Researcher: The starting design is a 93-residue minibinder against a Bacteroides phosphoribosyltransferase.

Target: MKEGHVVSLTAKLFSLAMSRIYTITDKKGNSILIPIPASTRDRHMQRFSYFCHLLSERTGIRNGYNAIQIESDRAELKGVRNVDKIFNLKFNPSLFSDKQVILIDDVLNSGTGFIQIKRKLIDLGAKSVIGVFLVKTKEEE

Starting design: QLVFFPPDSDDLDDLDDFIDAIKSGNNPYAKLEEYEFEKNGKKARVYIIKDKKTGEVDAIIAIVLDDDDEDEDEEFLEDVVDFAVDKLEEYLQ

Predicted structure:
């Protein structure tokens, strides 16, 4: 299996950011990377399973891919701006309790979803949560 | 497949909406610091998202602005990441 050139560069950049944040904030190796869940199990696996493995290998940061699991696909999939975006998720606190969580996503789809995930992780015992979002775009007028 | 580079315009609209809500004071939980980075004619913008009550950093967001050059400039992209984390470090003490 061979990484695509775009996936490899993206992983390199995220690894650089995560490694520096880790060095600045966590001298005891008590961090975990966690992807923000996609809407369905299949989409989530396709987007993050390999990517999180790759980031963990490059940085030495604990792989938290299974820290938040999708228990059910949503009946509506997505597309409605409902407040509760985490009702279908199972959180596994044994993986992140007392740890610094580094949350990642390819695009921040809504601040509500990010805030709900961060709040839930903290409520369940995470020591801290910081999101990292790296985006490249063409500038348009 | 992961779509960090380059996202389509619909994905960017959601991010822009989030940033605009914070800047206009319409987000009750967050505030931001905004920085620009430019080198050799290439531009990036960095946001540090902070909790409105505690001032703790919630997120860093780095947006690289491409000028239609087909080639990826890995050195510039790494410089943007380093700049973003440098700014984050200023707030972590």
């Amino acid at each position: 299996m061979k990484e695509g050139h775009v996936v490899s560069l993206t992983a390199k950049l995220f690894s650089l950011a995560m490694s520096r944040i880790y060095t600045i904030t966590d001298k005891k190796g008590n961090s975990i990377l966690i992807p923000i869940p996609a809407s369905t199990r299949d989409r989530h696996m396709q987007r993050f399973s390999y990517f999180c493995h790759l980031l963990s290998e490059r940085t030495g940061i604990r792989n938290g891919y299974n820290a938040i699991q999708i228990e059910s696909d949503r009946a509506e999939l997505k597309g409605v701006r409902n407040v509760d975006k985490i009702f279908n998720l199972k959180f596994n606190p044994s993986l992140f309790s007392d740890k610094q969580v580094i949350l990642i996503d390819d695009v921040l789809n809504s601040g509500t979803g990010f805030i709900q995930i961060k709040r839930k992780l903290i409520d369940l015992g995470a020591k801290s949560v910081i999101g990292v979002f790296l985006v490249k775009t063409k500038e348009e007028e | 497949q992961l779509v960090f580079f380059p996202p389509d315009s619909d994905d960017l609209d959601d991010l822009d909406d989030f940033i605009d809500a914070i800047k206009s004071g319409n987000n009750p939980y967050a505030k931001l610091e905004e920085y620009e980075f430019e080198k050799n004619g290439k531009k990036a913008r960095v946001y540090i998202i902070k909790d409105k009550k505690t001032g703790e950093v919630d997120a860093i967001i780095a947006i690289v602005l491409d000028d239609d050059d087909e080639d990826e400039d890995e050195e510039f992209l790494e410089d943007v990441v380093d700049f973003a984390v440098d700014k984050l470090e200023e707030y972590l003490q």

How does it sit?

Modeller: Every structure and outcome here is predicted, and none rests on binding measurements. The binder's third strand pairs through backbone hydrogen bonds with the target strand from Gly131 to Thr137. Its second helix lies against target Leu9 to Ile24, with acidic side chains facing target Lys12 and Arg20. Its first helix covers the target loop at Val107 to Asn109, and its N-terminal loop reaches target Phe14 and Phe51.

Researcher: What happens with valine in place of Leu2 and glutamine in place of Val85?

Modeller: The pair is predicted to impair binding severely. Binder Leu2 originally rests against target Arg47 and Phe51, and Val85 against target Ala17 and Arg20. The new design has no reliable pose, so its contacts cannot be read.

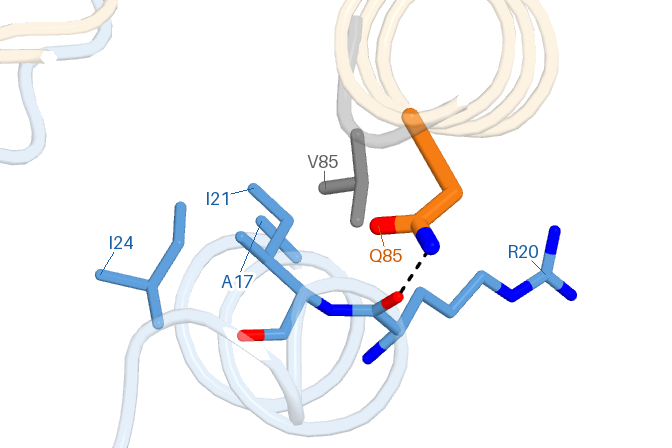
Glutamine (orange) in place of binder Val85 (gray), with target Ala17, Arg20, Ile21 and Ile24 in blue. Dashes in these pictures mark polar contacts in a single prediction; the text goes by what most predictions agree on, which may be fewer bonds.

Researcher: And phenylalanine in place of Leu15, lysine in place of Asp17 and phenylalanine in place of Glu74?

Modeller: This design badly underperforms in silico. Phe15 keeps target Leu108, and position 17 has no lasting contact either way. Phe74 only grazes target Leu9 and cannot form glutamate's salt bridge to target Lys12. Binder Glu78 loses its bridge to that lysine too, so lost charge pairing may contribute.

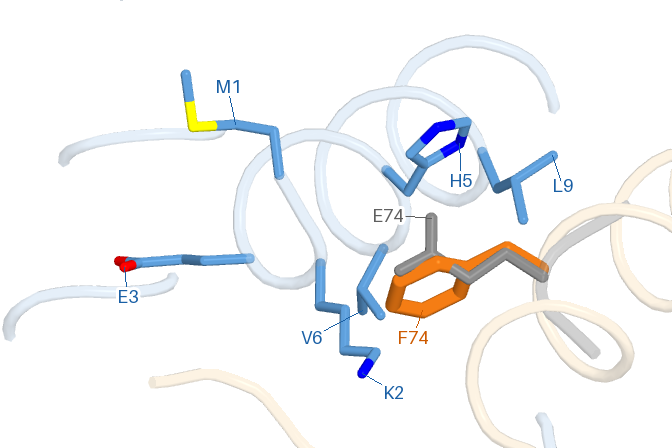
Phenylalanine in place of Glu74 near target Val6 and Leu9, with the old binder laid onto the new pose.

Researcher: What about leucine in place of Ile60, tyrosine in place of Leu65 and lysine in place of Asp66?

Modeller: Together they are predicted to improve binding, and this design becomes the incumbent. Leu60 keeps the backbone bonds to target Gly131 and Phe133 but leaves Val132. Tyr65 settles against target Thr137 and Glu139, which leucine only brushed. Lys66 gives up a salt bridge to target Lys136 while keeping its backbone bond to Thr137. Tyrosine's broader surface may help, though no substitution is isolated.

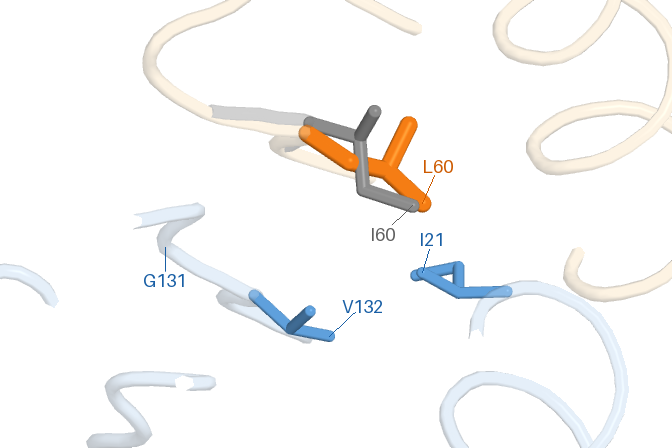
Leucine in place of Ile60, with target Ile21, Gly131 and Val132.

Researcher: How about tyrosine in place of Val3, tryptophan in place of Asp10 and tryptophan in place of Glu74?

Modeller: They are predicted to be very damaging. Neither Tyr3 nor Trp10 finds a stable partner. Trp74 touches target Leu9 and Thr10, but the bridge to target Lys12 disappears and the pose shifts. Again an aromatic ring at 74 accompanies a large loss, suggesting that this site prefers an acid.

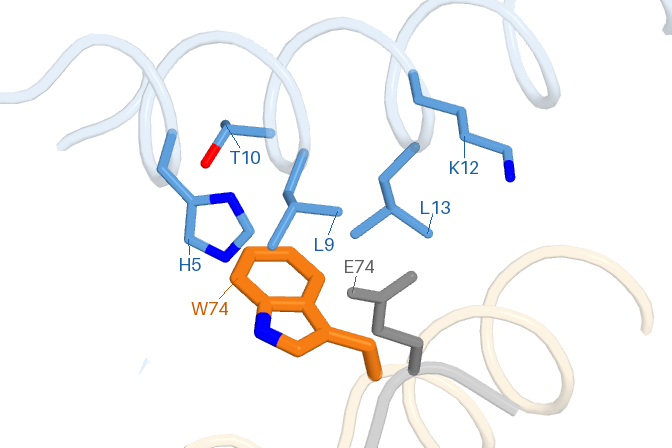
Tryptophan in place of Glu74, with target Leu9, Thr10, Lys12 and Leu13.

Researcher: Take threonine in place of Asp8, glutamate in place of Asp68 and tyrosine in place of Glu89.

Modeller: Binding is predicted to weaken sharply. Position 8 stays out of steady contact, and the longer Glu68 gains a salt bridge to target Lys138. Tyr89 retains target Ile24 but drops the bridge to target Arg20, which may matter more than the one gained.

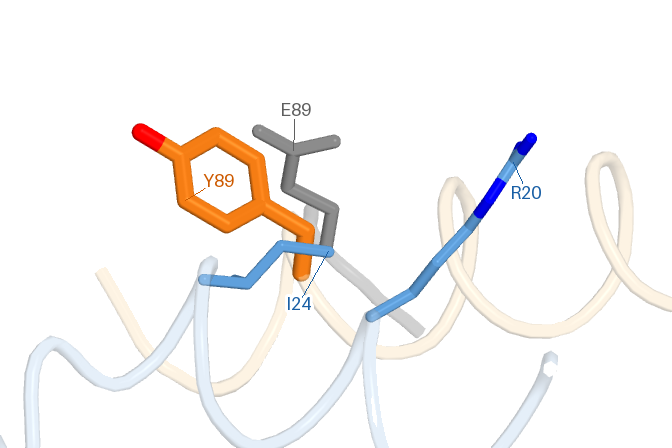
Tyrosine in place of Glu89, with target Arg20 and Ile24.

Researcher: What comes of arginine in place of Tyr65 and isoleucine in place of Val85?

Modeller: The design underperforms the incumbent in silico. Ile85 adds target Ile21 to valine's contacts, while Arg65 keeps target Glu139 but loses Thr137. Despite the opposite charges, no salt bridge appears with Glu139. The flat ring may suit this surface better.

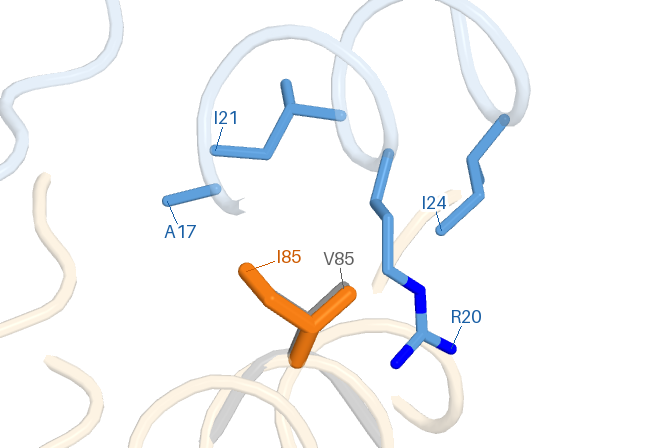
Isoleucine in place of Val85, with target Ala17, Arg20, Ile21 and Ile24.

Researcher: And alanine in place of Leu60 with leucine in place of Glu89?

Modeller: That combination is predicted to impair binding greatly. Ala60 preserves the strand's backbone bonds, although so small a side chain may leave a gap. Leu89 keeps target Ile24 and loses the bridge to target Arg20. New bridges to target Arg119 and Lys138 evidently do not compensate.

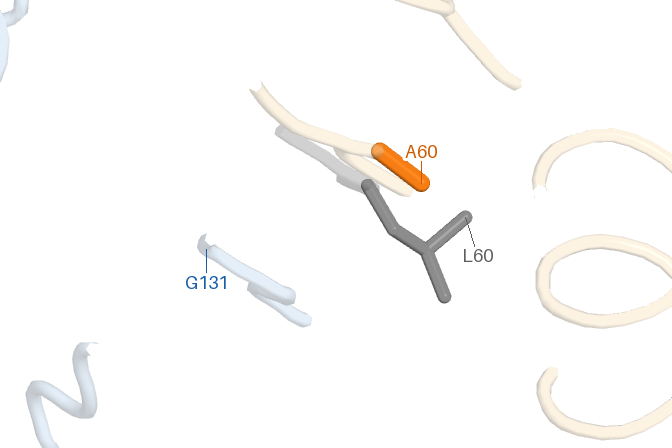
Alanine in place of Leu60, with target Gly131.

Researcher: What about glycine in place of Phe4, aspartate in place of Lys66 and isoleucine in place of Val81?

Modeller: These are predicted to be tolerated, with no clear change, and the incumbent stays. Gly4 surrenders the ring's contacts with target Thr10, Leu13, Phe14 and Leu134. Ile81 trades target Leu13 for Leu134, and Asp66 makes the same contacts as lysine. Binder Leu2 picks up target Phe14, so neighbours may partly cover for the missing ring.

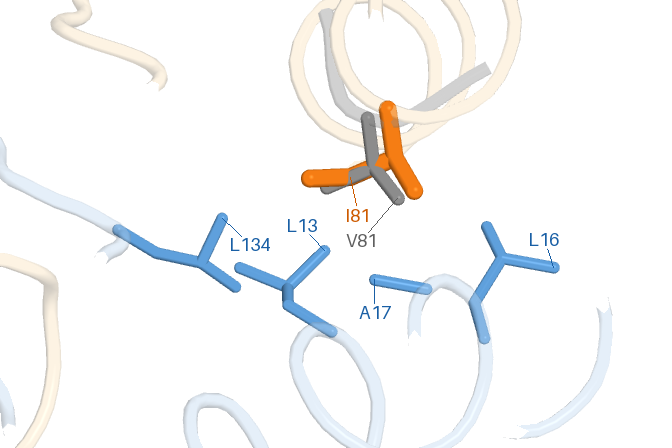
Isoleucine in place of Val81, with target Leu13, Leu16, Ala17 and Leu134.

Researcher: How does valine in place of Ala21 fare, with serine in place of Lys66?

Modeller: Predicted binding is essentially unchanged, and neither is kept. Position 21 has no steady target contact before or after. Ser66 leaves target Lys136 but retains the backbone bond to Thr137, suggesting that the side chain here matters little.

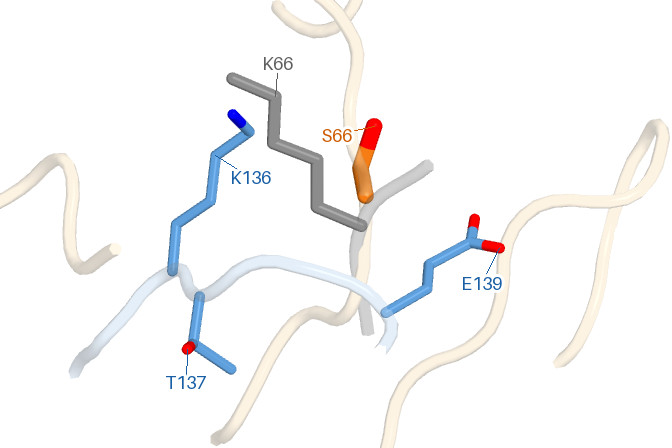
Serine in place of Lys66, with target Lys136, Thr137 and Glu139.

Researcher: Consider asparagine in place of Asp14, alanine in place of Leu60 and isoleucine in place of Val85.

Modeller: The set is predicted to be highly damaging. Asn14 has only glancing contact with target Asn109, where aspartate sat closely. Ile85 again adds target Ile21, and Ala60 again keeps its backbone bonds. Both designs with Ala60 fare very poorly, which casts suspicion on it without isolating it.

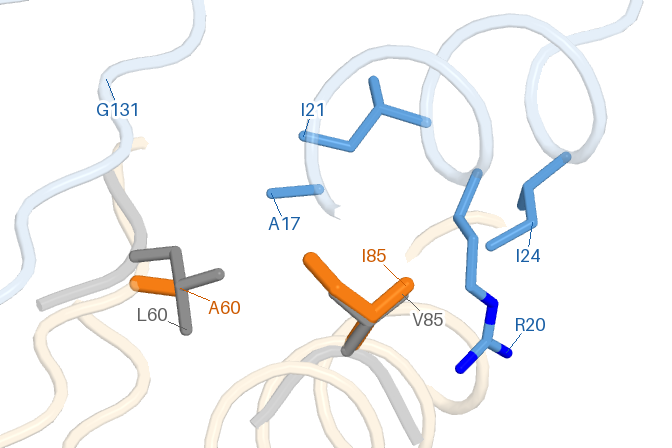
Isoleucine in place of Val85 and alanine in place of Leu60, with target Ala17, Arg20, Ile21, Ile24 and Gly131.

Researcher: What of arginine in place of Ala62 and arginine in place of Glu89?

Modeller: They are predicted to weaken binding drastically. Arg62 loses alanine's backbone bonds to target Phe133 and Val135, and binder Asp58 loses its bond to target Gly131, so the long side chain probably disrupts strand pairing. Arg89 turns the attraction to target Arg20 into a close meeting of positive charges.

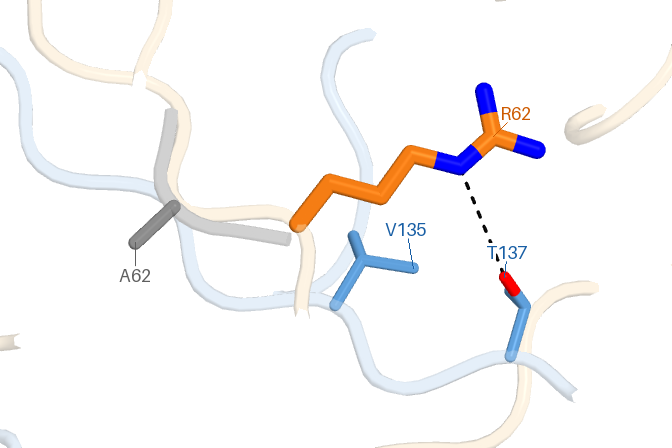
Arginine in place of Ala62 near target Val135 and Thr137, with the old binder laid onto the new pose.

Researcher: And aspartate in place of Tyr29 with glutamine in place of Leu60?

Modeller: In silico, this underperforms by a wide margin. Asp29 forms a salt bridge with target Arg119, which tyrosine simply leaned against, and Gln60 keeps the backbone bonds. Binder Asp58 slips off target Phe114. A polar amide may sit poorly in the hydrophobic surroundings of position 60, though the contacts do not settle the cause.

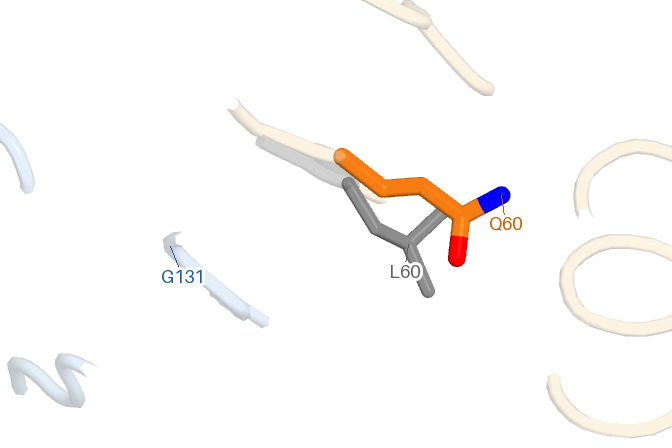
Glutamine in place of Leu60, with target Gly131.

Researcher: What does tyrosine in place of Leu60 do alone?

Modeller: It is predicted to impair binding heavily. The backbone bonds to target Gly131 and Phe133 vanish, and binder Tyr65 leaves target Thr137 and Glu139. The ring seems too bulky for the strands to meet. With the alanine and glutamine designs, this points to a medium-sized aliphatic side chain here.

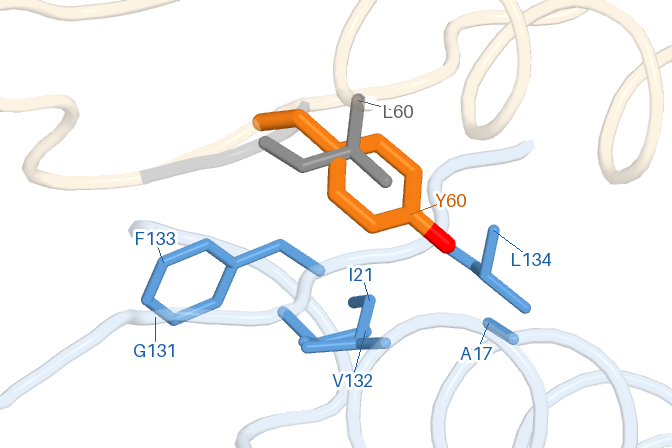
Tyrosine in place of Leu60, with target Ala17, Ile21 and Gly131 to Leu134.

Researcher: How about arginine in place of Val3, tryptophan in place of Asp10 and methionine in place of Val81?

Modeller: The trio is predicted to be damaging. Arg3 stays at the fringe, and Trp10 now reaches target Val107. Met81 keeps target Leu13 but loses Leu16 and Ala17, so it may fit between the helices less well than a compact, branched side chain.

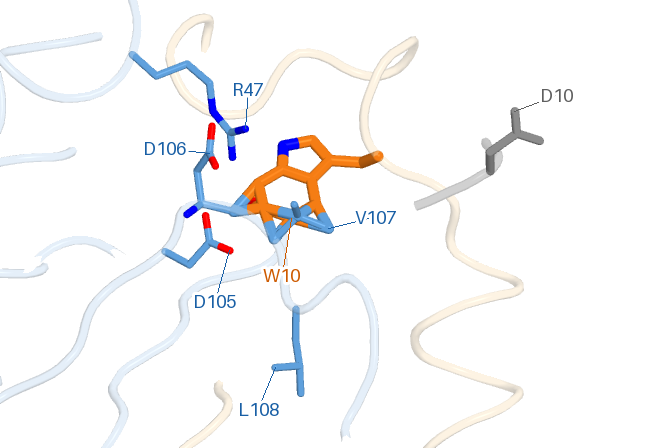
Tryptophan in place of Asp10 near target Arg47 and Asp105 to Leu108, with the old binder laid onto the new pose.

Researcher: And methionine in place of Leu15 with methionine in place of Val64?

Modeller: This design outperforms the incumbent in silico and replaces it. Met15 keeps target Leu108 and adds Val107. Met64 preserves the backbone bonds to target Val135 and Thr137 while reaching Leu134. Binder Pro7 also gains target Val135, and Asp11 a hydrogen bond to target Asn109. Flexible hydrophobic side chains plausibly fill these spaces better, although their shares cannot be separated.

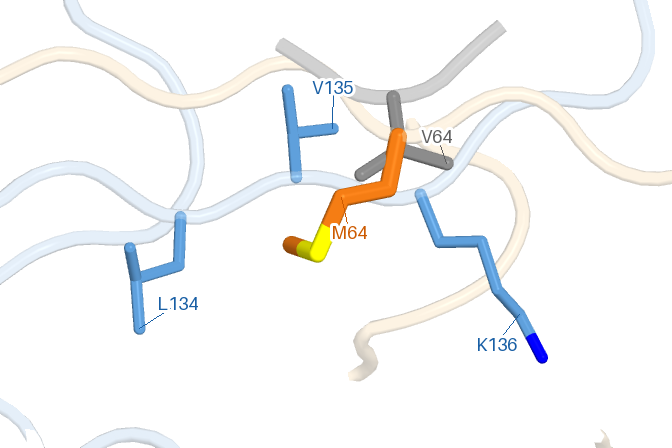
Methionine in place of Val64, with target Leu134, Val135 and Lys136.

Researcher: What happens with phenylalanine in place of Leu12?

Modeller: Binding is predicted to weaken. The ring presses against target Val135 and Thr137, which leucine only skims. However, binder Pro7 loses target Val135 and Asp11 loses target Asn109, so the extra bulk seems to displace useful neighbours.

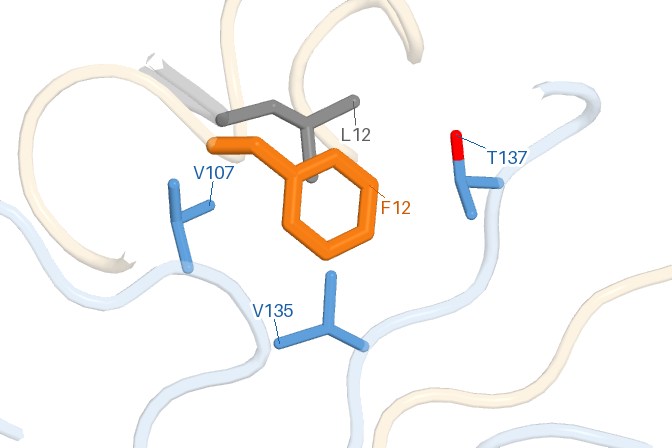
Phenylalanine in place of Leu12, with target Val107, Val135 and Thr137.

Researcher: And glutamate in place of Phe5?

Modeller: It is predicted to be advantageous and is carried forward. Glu5 has only faint contact with target Asp106 and Lys136, whereas the ring lay against Lys136. Binder Pro6 takes over that contact, Pro7 gains target Asp106 and Ile63 gains target Thr137, although bridges to target Lys78 are lost. Glu5 forms no salt bridge, so the benefit may come from the loop settling differently.

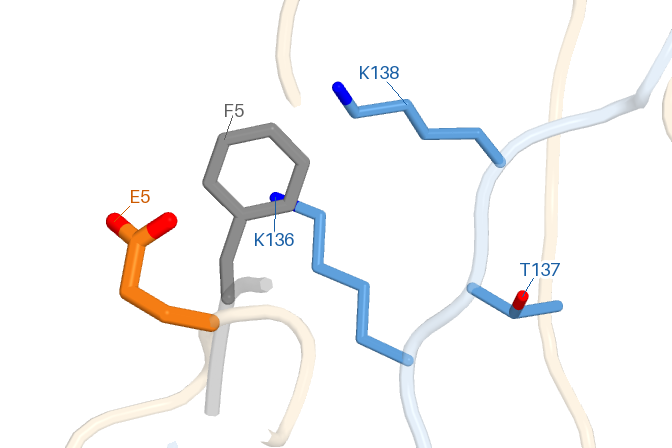
Glutamate in place of Phe5, with target Lys136, Thr137 and Lys138.

Researcher: Which design is best overall?

Modeller: The one carrying Glu5, Met15, Leu60, Met64, Tyr65 and Lys66. It far outperforms the start in silico, and its interface is predicted with confidence.

Final design: QLVFEPPDSDDLDDMDDFIDAIKSGNNPYAKLEEYEFEKNGKKARVYIIKDKKTGEVDALIAIMYKDDDEDEDEEFLEDVVDFAVDKLEEYLQ

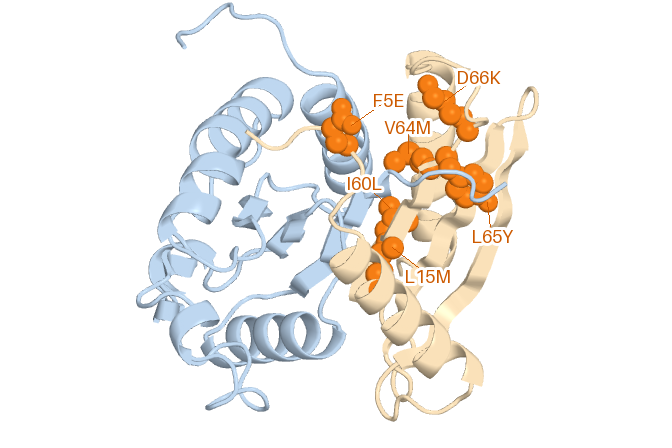
The final complex, with the target pale blue, the binder pale orange and side chains that differ from the start as orange spheres.

Researcher: What does this target want from a binder?

Modeller: The predictions favor intact backbone pairing with target Gly131 to Thr137. On the binder, that goes with leucine or isoleucine at 60, small alanine at 62, methionine at 64 and tyrosine at 65, while 66 appears permissive. They also favor compact hydrophobic side chains at 81 and 85, methionine at 15 against target Val107 and Leu108, and glutamate over phenylalanine at 5. Acids appear to belong at 74, facing target Lys12, and at 89, which joins binder Asp82 and Asp86 around target Arg20.

They disfavor aromatic bulk at 12 and 60 and, less certainly because the substitutions come in groups, alanine or glutamine at 60, arginine at 62 and losing the charge at 74 or 89. An added contact or salt bridge appears to be worth little if it costs the strand pairing or those charge pairs.